The binder covers a patch of β-sheet, together with neighbouring loops and a short helical stretch, on the iron-sulfur cluster assembly protein CyaY from Mannheimia succiniciproducens. It is a 64-residue minibinder that meets this surface with its second and third helices and a loop.

Target sequence: MNIAEFHQNIDQIWDSIEEQLENQDIDADCERQGAVFTITFENRTQIVINKQEPLLELWLASKLGGFHFSYKNGDWLNYEGKRFWDCLAQACAAHGEEVSFA

Starting binder sequence: SLRAKLYRKLAQLPPFEEFFVRQVKSRVEEKENDGNATKKEVDRFIEILIKIVEQMLREFKMLQ

All structures and binding outcomes here are computed rather than measured, with designs compared by the score a model gives their interface. Each step alters the parent, meaning the best design so far, and its substitutions are kept only if the variant scores above that parent.

Step 1. Phe16, in the binder's loop, rests against the target's Gly65. What follows from glutamine in place of Phe16?

Prediction: The variant scores below the parent, and the model cannot place it on the target with confidence. Glycine leaves the target's backbone exposed, and a flat ring probably covers that surface better than a flexible, polar amide does.

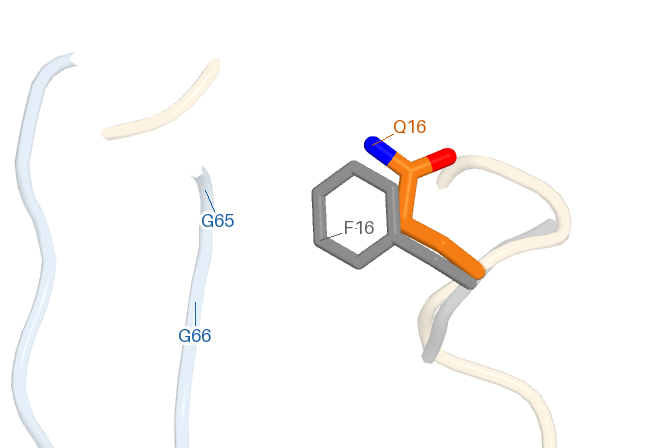
Glutamine (orange) in place of Phe16 (gray) near target Gly65 and Gly66 (blue), with the variant laid onto the parent's pose. These views use one predicted model apiece and draw its polar contacts as dashes; the text counts only contacts that most of the models share.

Step 2. On the binder's third helix, Ile52 contacts target Gln52 and Pro54. How does valine in place of Ile52 fare?

Prediction: The score is about level, so the parent stays. Valine reaches the same target residues, which suggests that isoleucine's extra carbon contributes little.

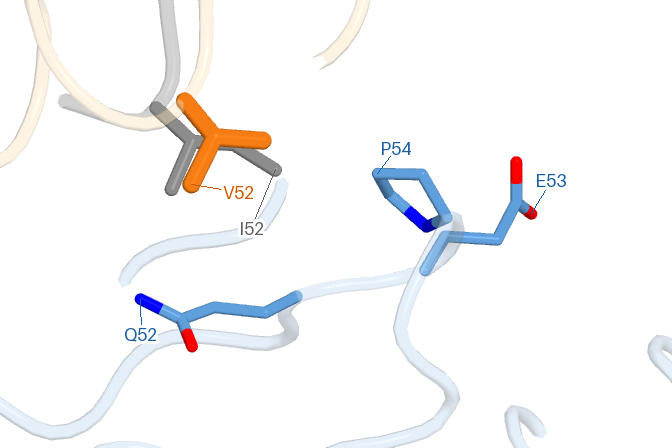
Valine in place of Ile52, beside target Gln52, Glu53 and Pro54.

Step 3. Val24, on the binder's second helix, only grazes target Leu55. What is the effect of phenylalanine in place of Val24?

Prediction: Predicted affinity hardly moves, and valine is retained. The binder adopts a different pose, with the new ring against target Trp59. A new contact need not be an advantage when the whole arrangement shifts with it.

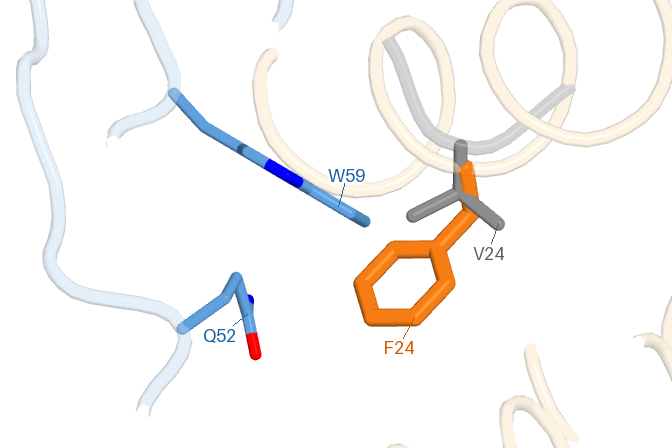
Phenylalanine in place of Val24 near target Gln52 and Trp59, with the parent laid onto the new pose.

Step 4. Near the end of the binder's third helix, Leu63 lies against target Ala61 and Ser62. What does glutamine in place of Leu63 do?

Prediction: It is predicted to impair binding, and no reliable pose emerges. Glutamine is similar in size but polar, so the likely cost is the loss of a nonpolar contact with the target's alanine.

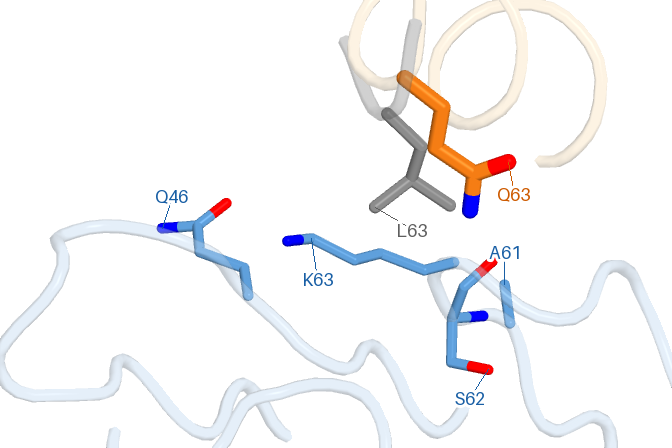
Glutamine in place of Leu63, overlaid on the parent's pose, with target Gln46, Ala61, Ser62 and Lys63.

Step 5. The ring of binder Phe16 covers target Gly65. How does tyrosine in place of Phe16 compare?

Prediction: This variant is inferior by the score, and its placement is uncertain. Tyrosine adds only a hydroxyl, so being aromatic is apparently not enough. As with glutamine, a polar group may be hard to accommodate here.

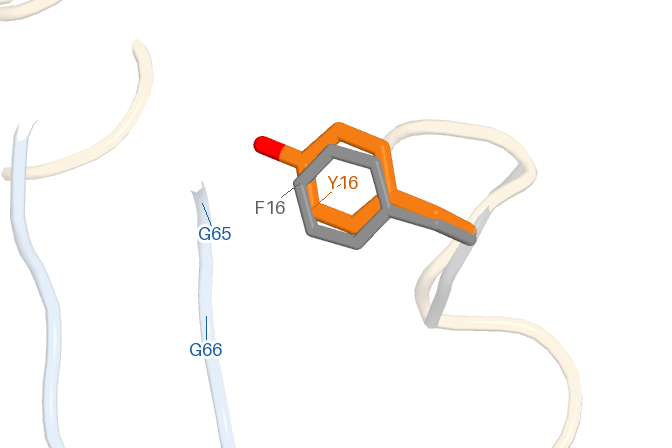
Tyrosine in place of Phe16, overlaid on the parent's pose, with target Gly65 and Gly66.

Step 6. Glu17, in the binder's loop, leans on target His68 and forms a hydrogen bond with it. What happens with aspartate in place of Glu17?

Prediction: Predicted affinity falls, and the model finds no convincing way to dock the binder. Aspartate keeps the charge but is one carbon shorter, so reaching the histidine probably matters.

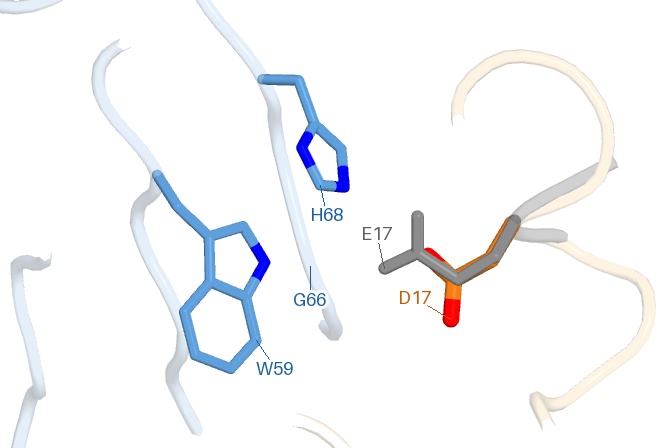
Aspartate in place of Glu17, overlaid on the parent's pose, with target Trp59, Gly66 and His68.

Step 7. Glu59, on the binder's third helix, sits against target Val48 and Trp59. What comes of isoleucine in place of Glu59?

Prediction: There is a large predicted gain, and this variant becomes the parent. Isoleucine touches the same residues on the target's sheet. Both are largely nonpolar, so a hydrocarbon side chain probably covers them without the cost of stripping water from a carboxylate.

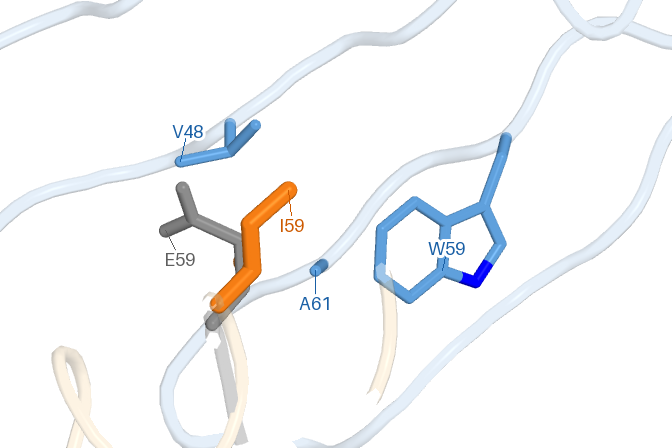
Isoleucine in place of Glu59, with target Val48, Trp59 and Ala61.

Step 8. Phe19, on the binder's second helix, meets Tyr79 in a target loop. How does the design respond to histidine in place of Phe19?

Prediction: It scores far above the parent, and His19 is carried forward with Ile59. Histidine still meets target Tyr79, while binder Leu63 loses contact with target Ser62. A smaller, more polar ring may suit this spot, but the contacts do not explain so large a change.

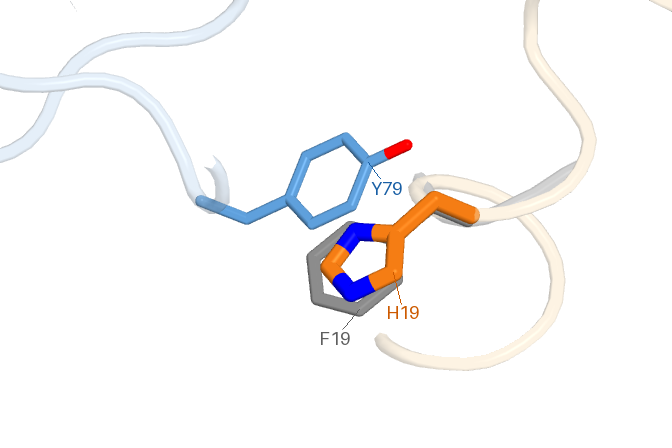
Histidine in place of Phe19, next to target Tyr79.

Step 9. In this parent, binder Phe16 covers target Gly65 and Gly66, and Phe60 on the third helix contacts target Trp59. What results from asparagine in place of Phe16 together with lysine in place of Phe60?

Prediction: Predicted affinity falls sharply. Asn16 only brushes target Leu64, Gly65 and Gly66, and Lys60 has no lasting contact. Binder Arg27 gains a hydrogen bond to the backbone of target Leu55, while binder Ile52 leaves that leucine. Losing the packing of two rings is the likely cause, though their shares cannot be separated.

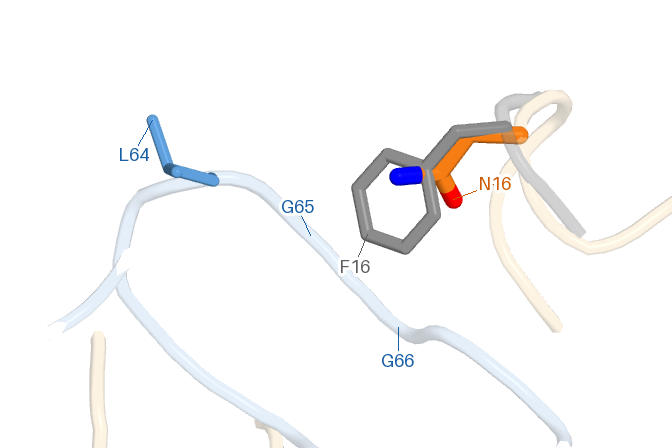
Asparagine in place of Phe16, with target Leu64, Gly65 and Gly66.

Step 10. Met56, on the binder's third helix, touches both Trp59 and His68 of the target. What does valine in place of Met56 bring?

Prediction: It brings a large predicted loss. Valine reaches only the tryptophan. Binder Glu17 also loses a hydrogen bond to target Trp59, and binder Phe20 comes off target Leu55. The short, branched side chain probably underfills the site and unsettles its neighbours.

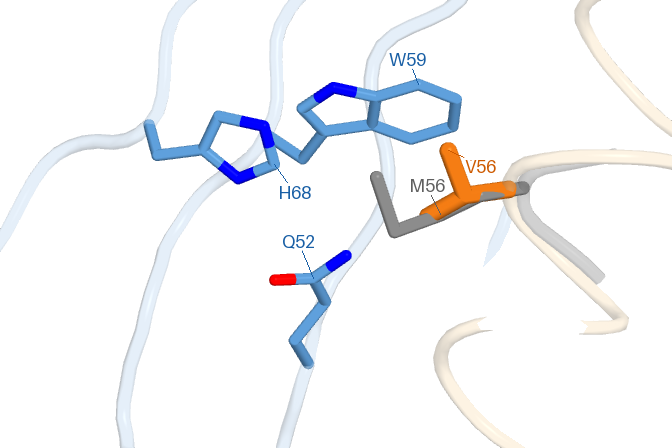
Valine in place of Met56, with target Gln52, Trp59 and His68.

Step 11. The parent's Glu17 forms hydrogen bonds with target Trp59 and His68 and rests on the latter. Where does lysine in place of Glu17 rank?

Prediction: It scores far below the parent, with no trustworthy pose. Lysine reverses the charge and cannot accept hydrogen bonds. Together with the aspartate result, this suggests a need for an acceptor with glutamate's reach.

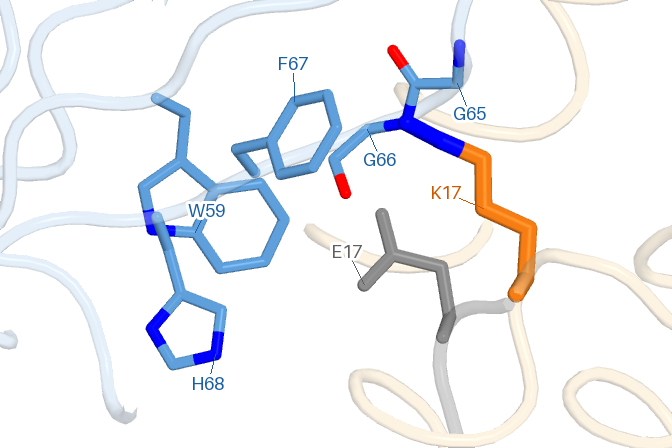
Lysine in place of Glu17, with target Trp59, Gly66 and His68 among the residues drawn.

Step 12. Binder Leu63 now lies against target Gln46 and Ala61. What follows from proline in place of Leu63?

Prediction: The substitution is predicted to impair binding severely. Proline only skims target Gln46, and a new contact between binder Gln64 and target Lys63 does not compensate. Proline may distort the helix end, but the earlier glutamine result also points to the value of leucine's nonpolar bulk.

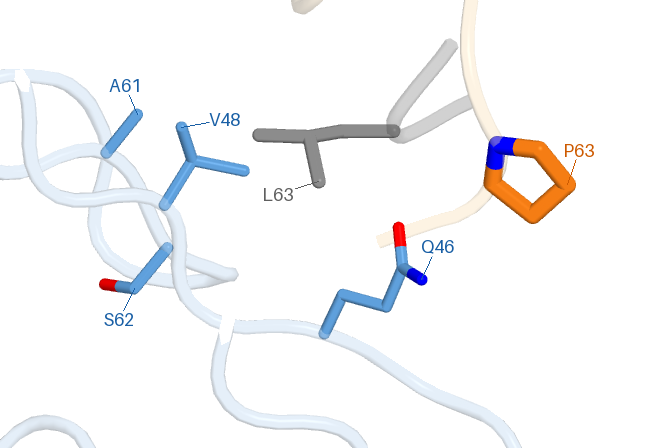
Proline in place of Leu63, with target Gln46, Val48, Ala61 and Ser62.

Step 13. The parent's Ile52 contacts target Gln52, Pro54 and Leu55. How does threonine in place of Ile52 perform?

Prediction: The two designs score about alike, and the parent stands. Threonine keeps only the contact with target Gln52, and binder Arg27 loses its salt bridge to target Glu57. The lost contacts seem to carry little weight.

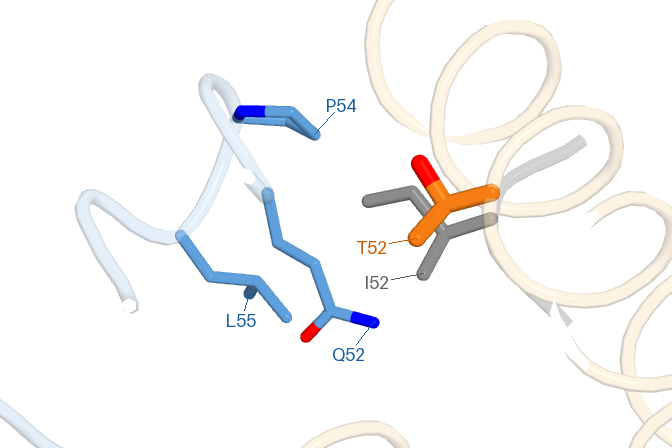
Threonine in place of Ile52, with target Gln52, Pro54 and Leu55.

Step 14. Arg27, on the binder's second helix, lies along target Leu55 and pairs with the charge of target Glu57. What is the effect of tyrosine in place of Arg27?

Prediction: Predicted affinity is essentially unchanged, so arginine stays. Tyrosine keeps the leucine contact without the salt bridge. Charge pairs open to water often add little, which may be the case here.

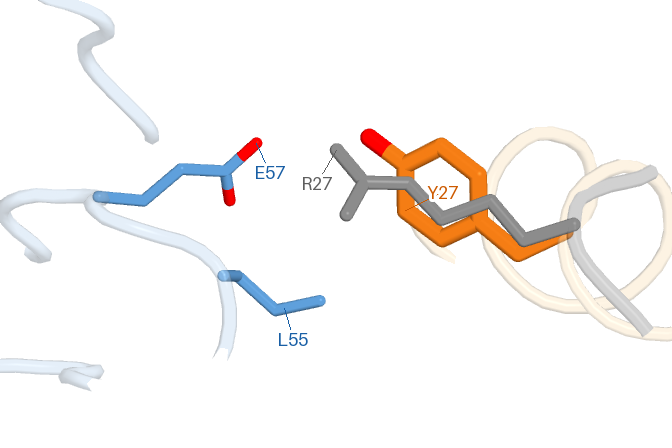
Tyrosine in place of Arg27, with target Leu55 and Glu57.

Step 15. Met62, on the binder's third helix, makes only glancing contact with target Gln46 and Val48. What about lysine in place of Met62?

Prediction: Neither a gain nor a loss is predicted. Lysine makes no persistent contact with the target, and its charge can presumably remain in water at the rim of the interface.

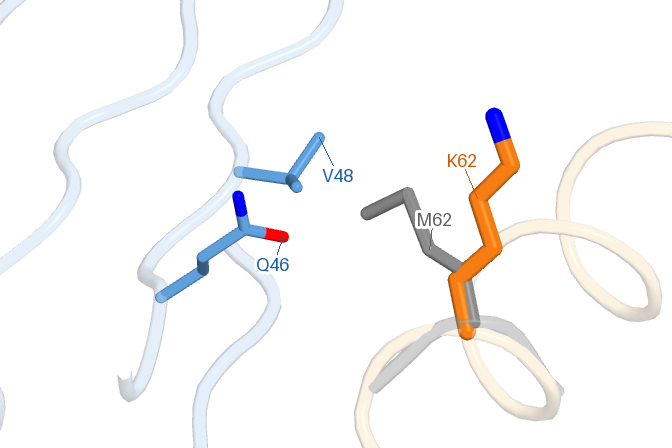
Lysine in place of Met62, with target Gln46 and Val48.

Step 16. Binder Ile52 sits against target Gln52, Pro54 and Leu55. How does a bulkier residue, tyrosine in place of Ile52, compare?

Prediction: The score stays close to the parent's. Tyrosine touches target Gln52 and Pro54, binder Leu49 gains contact with that proline, and binder Arg27 loses its salt bridge. The position appears open enough for both small and large side chains.

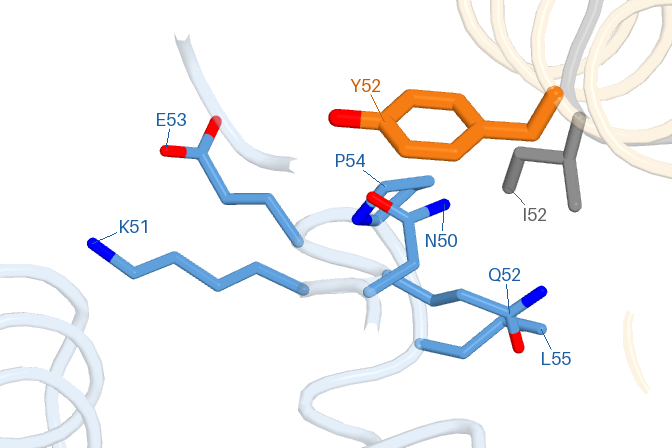
Tyrosine in place of Ile52, with the target's stretch from Asn50 to Leu55.

Step 17. On the binder's third helix, Ile48 touches target Pro54, and Met62 grazes target Gln46 and Val48. What comes of histidine in place of Ile48 together with tyrosine in place of Met62?

Prediction: The pair roughly ties with the parent and is not kept. His48 stays on the proline, and Tyr62 lies against target Gln46 and forms a hydrogen bond with it. Binder Arg27 loses its salt bridge, and binder Ile52 leaves target Leu55. The substitutions may each be neutral, or their effects may cancel.

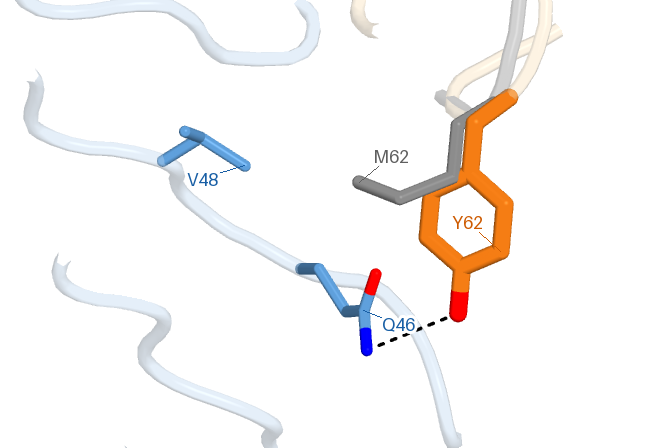
Tyrosine in place of Met62, with target Gln46 and Val48.

Step 18. Binder Met56 spans the rings of target Trp59 and His68. What happens with arginine in place of Met56?

Prediction: The variant is far inferior by the score, and the model cannot settle on a pose. Arginine has the length that valine lacks, but it probably forces a bulky, charged group into a site suited to a flexible, nonpolar one.

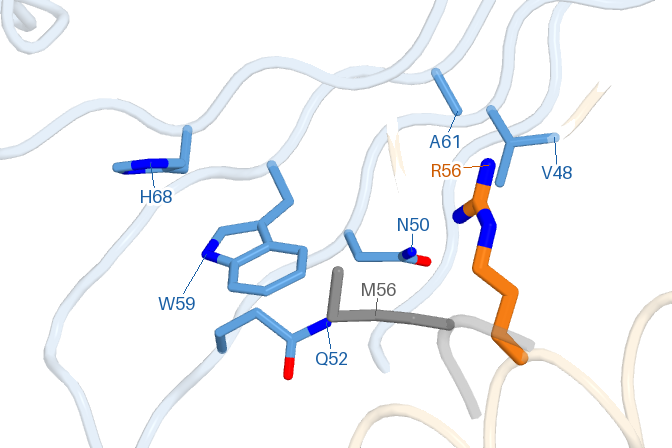
Arginine in place of Met56, with nearby target residues including Gln52, Trp59 and His68.

Step 19. Binder Ile52 contacts target Gln52, Pro54 and Leu55, while binder Phe60 rests on target Trp59. What results from methionine in place of Ile52 together with tyrosine in place of Phe60?

Prediction: Predicted affinity rises, and both substitutions are kept. Met52 has the same partners as isoleucine. Tyr60 stays on target Trp59, forms a hydrogen bond with it and also reaches target Ala61. Meanwhile binder Glu17 loses its hydrogen bond to that tryptophan, and binder Met56 leaves target His68. Tyrosine's added contacts are a plausible explanation, but neither substitution is tested alone, so the credit belongs to the pair.

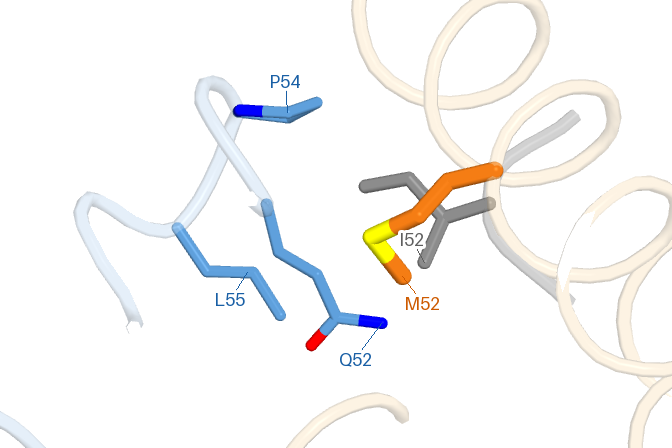
Methionine in place of Ile52, with target Gln52, Pro54 and Leu55.

This variant is the best design overall. It differs from the start by His19, Met52, Ile59 and Tyr60, scores far above it, and has a confidently modelled interface.

Final binder sequence: SLRAKLYRKLAQLPPFEEHFVRQVKSRVEEKENDGNATKKEVDRFIEILIKMVEQMLRIYKMLQ

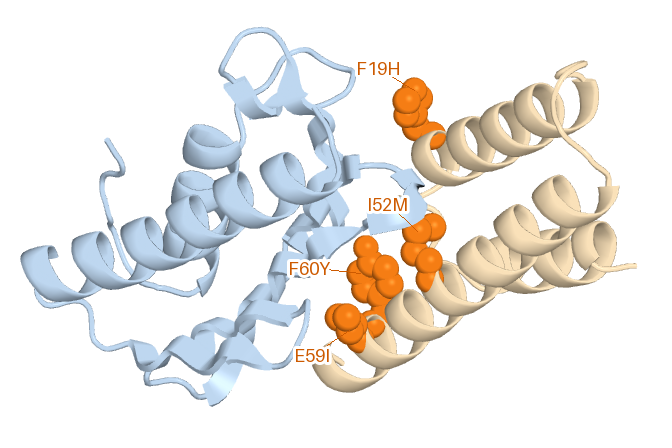
The whole final complex, with the target pale blue, the binder pale orange and the side chains that differ from the start as orange spheres.

The predictions favor a binder that covers the target's sheet around Val48, Trp59 and Ala61 with mostly nonpolar side chains. On the binder's third helix, that means a long, flexible methionine at 56, isoleucine rather than glutamate at 59, and leucine at 63. An aromatic ring appears to suit position 60, with tyrosine favored alongside methionine at 52. In the binder's loop, they favor phenylalanine at 16 over target Gly65 and Gly66, and glutamate at 17 to reach target His68. Against target Tyr79, histidine at binder position 19 is strongly preferred to phenylalanine.

Binder positions 52 and 62 accept varied side chains, and the salt bridge from Arg27 appears dispensable. Binder Phe20 and Leu49 both contact target Leu55 but are never varied, so their needs remain unknown. The predictions argue against polar groups at binder position 16, a shorter or positive side chain at 17, a short or charged one at 56, and glutamine or proline at 63.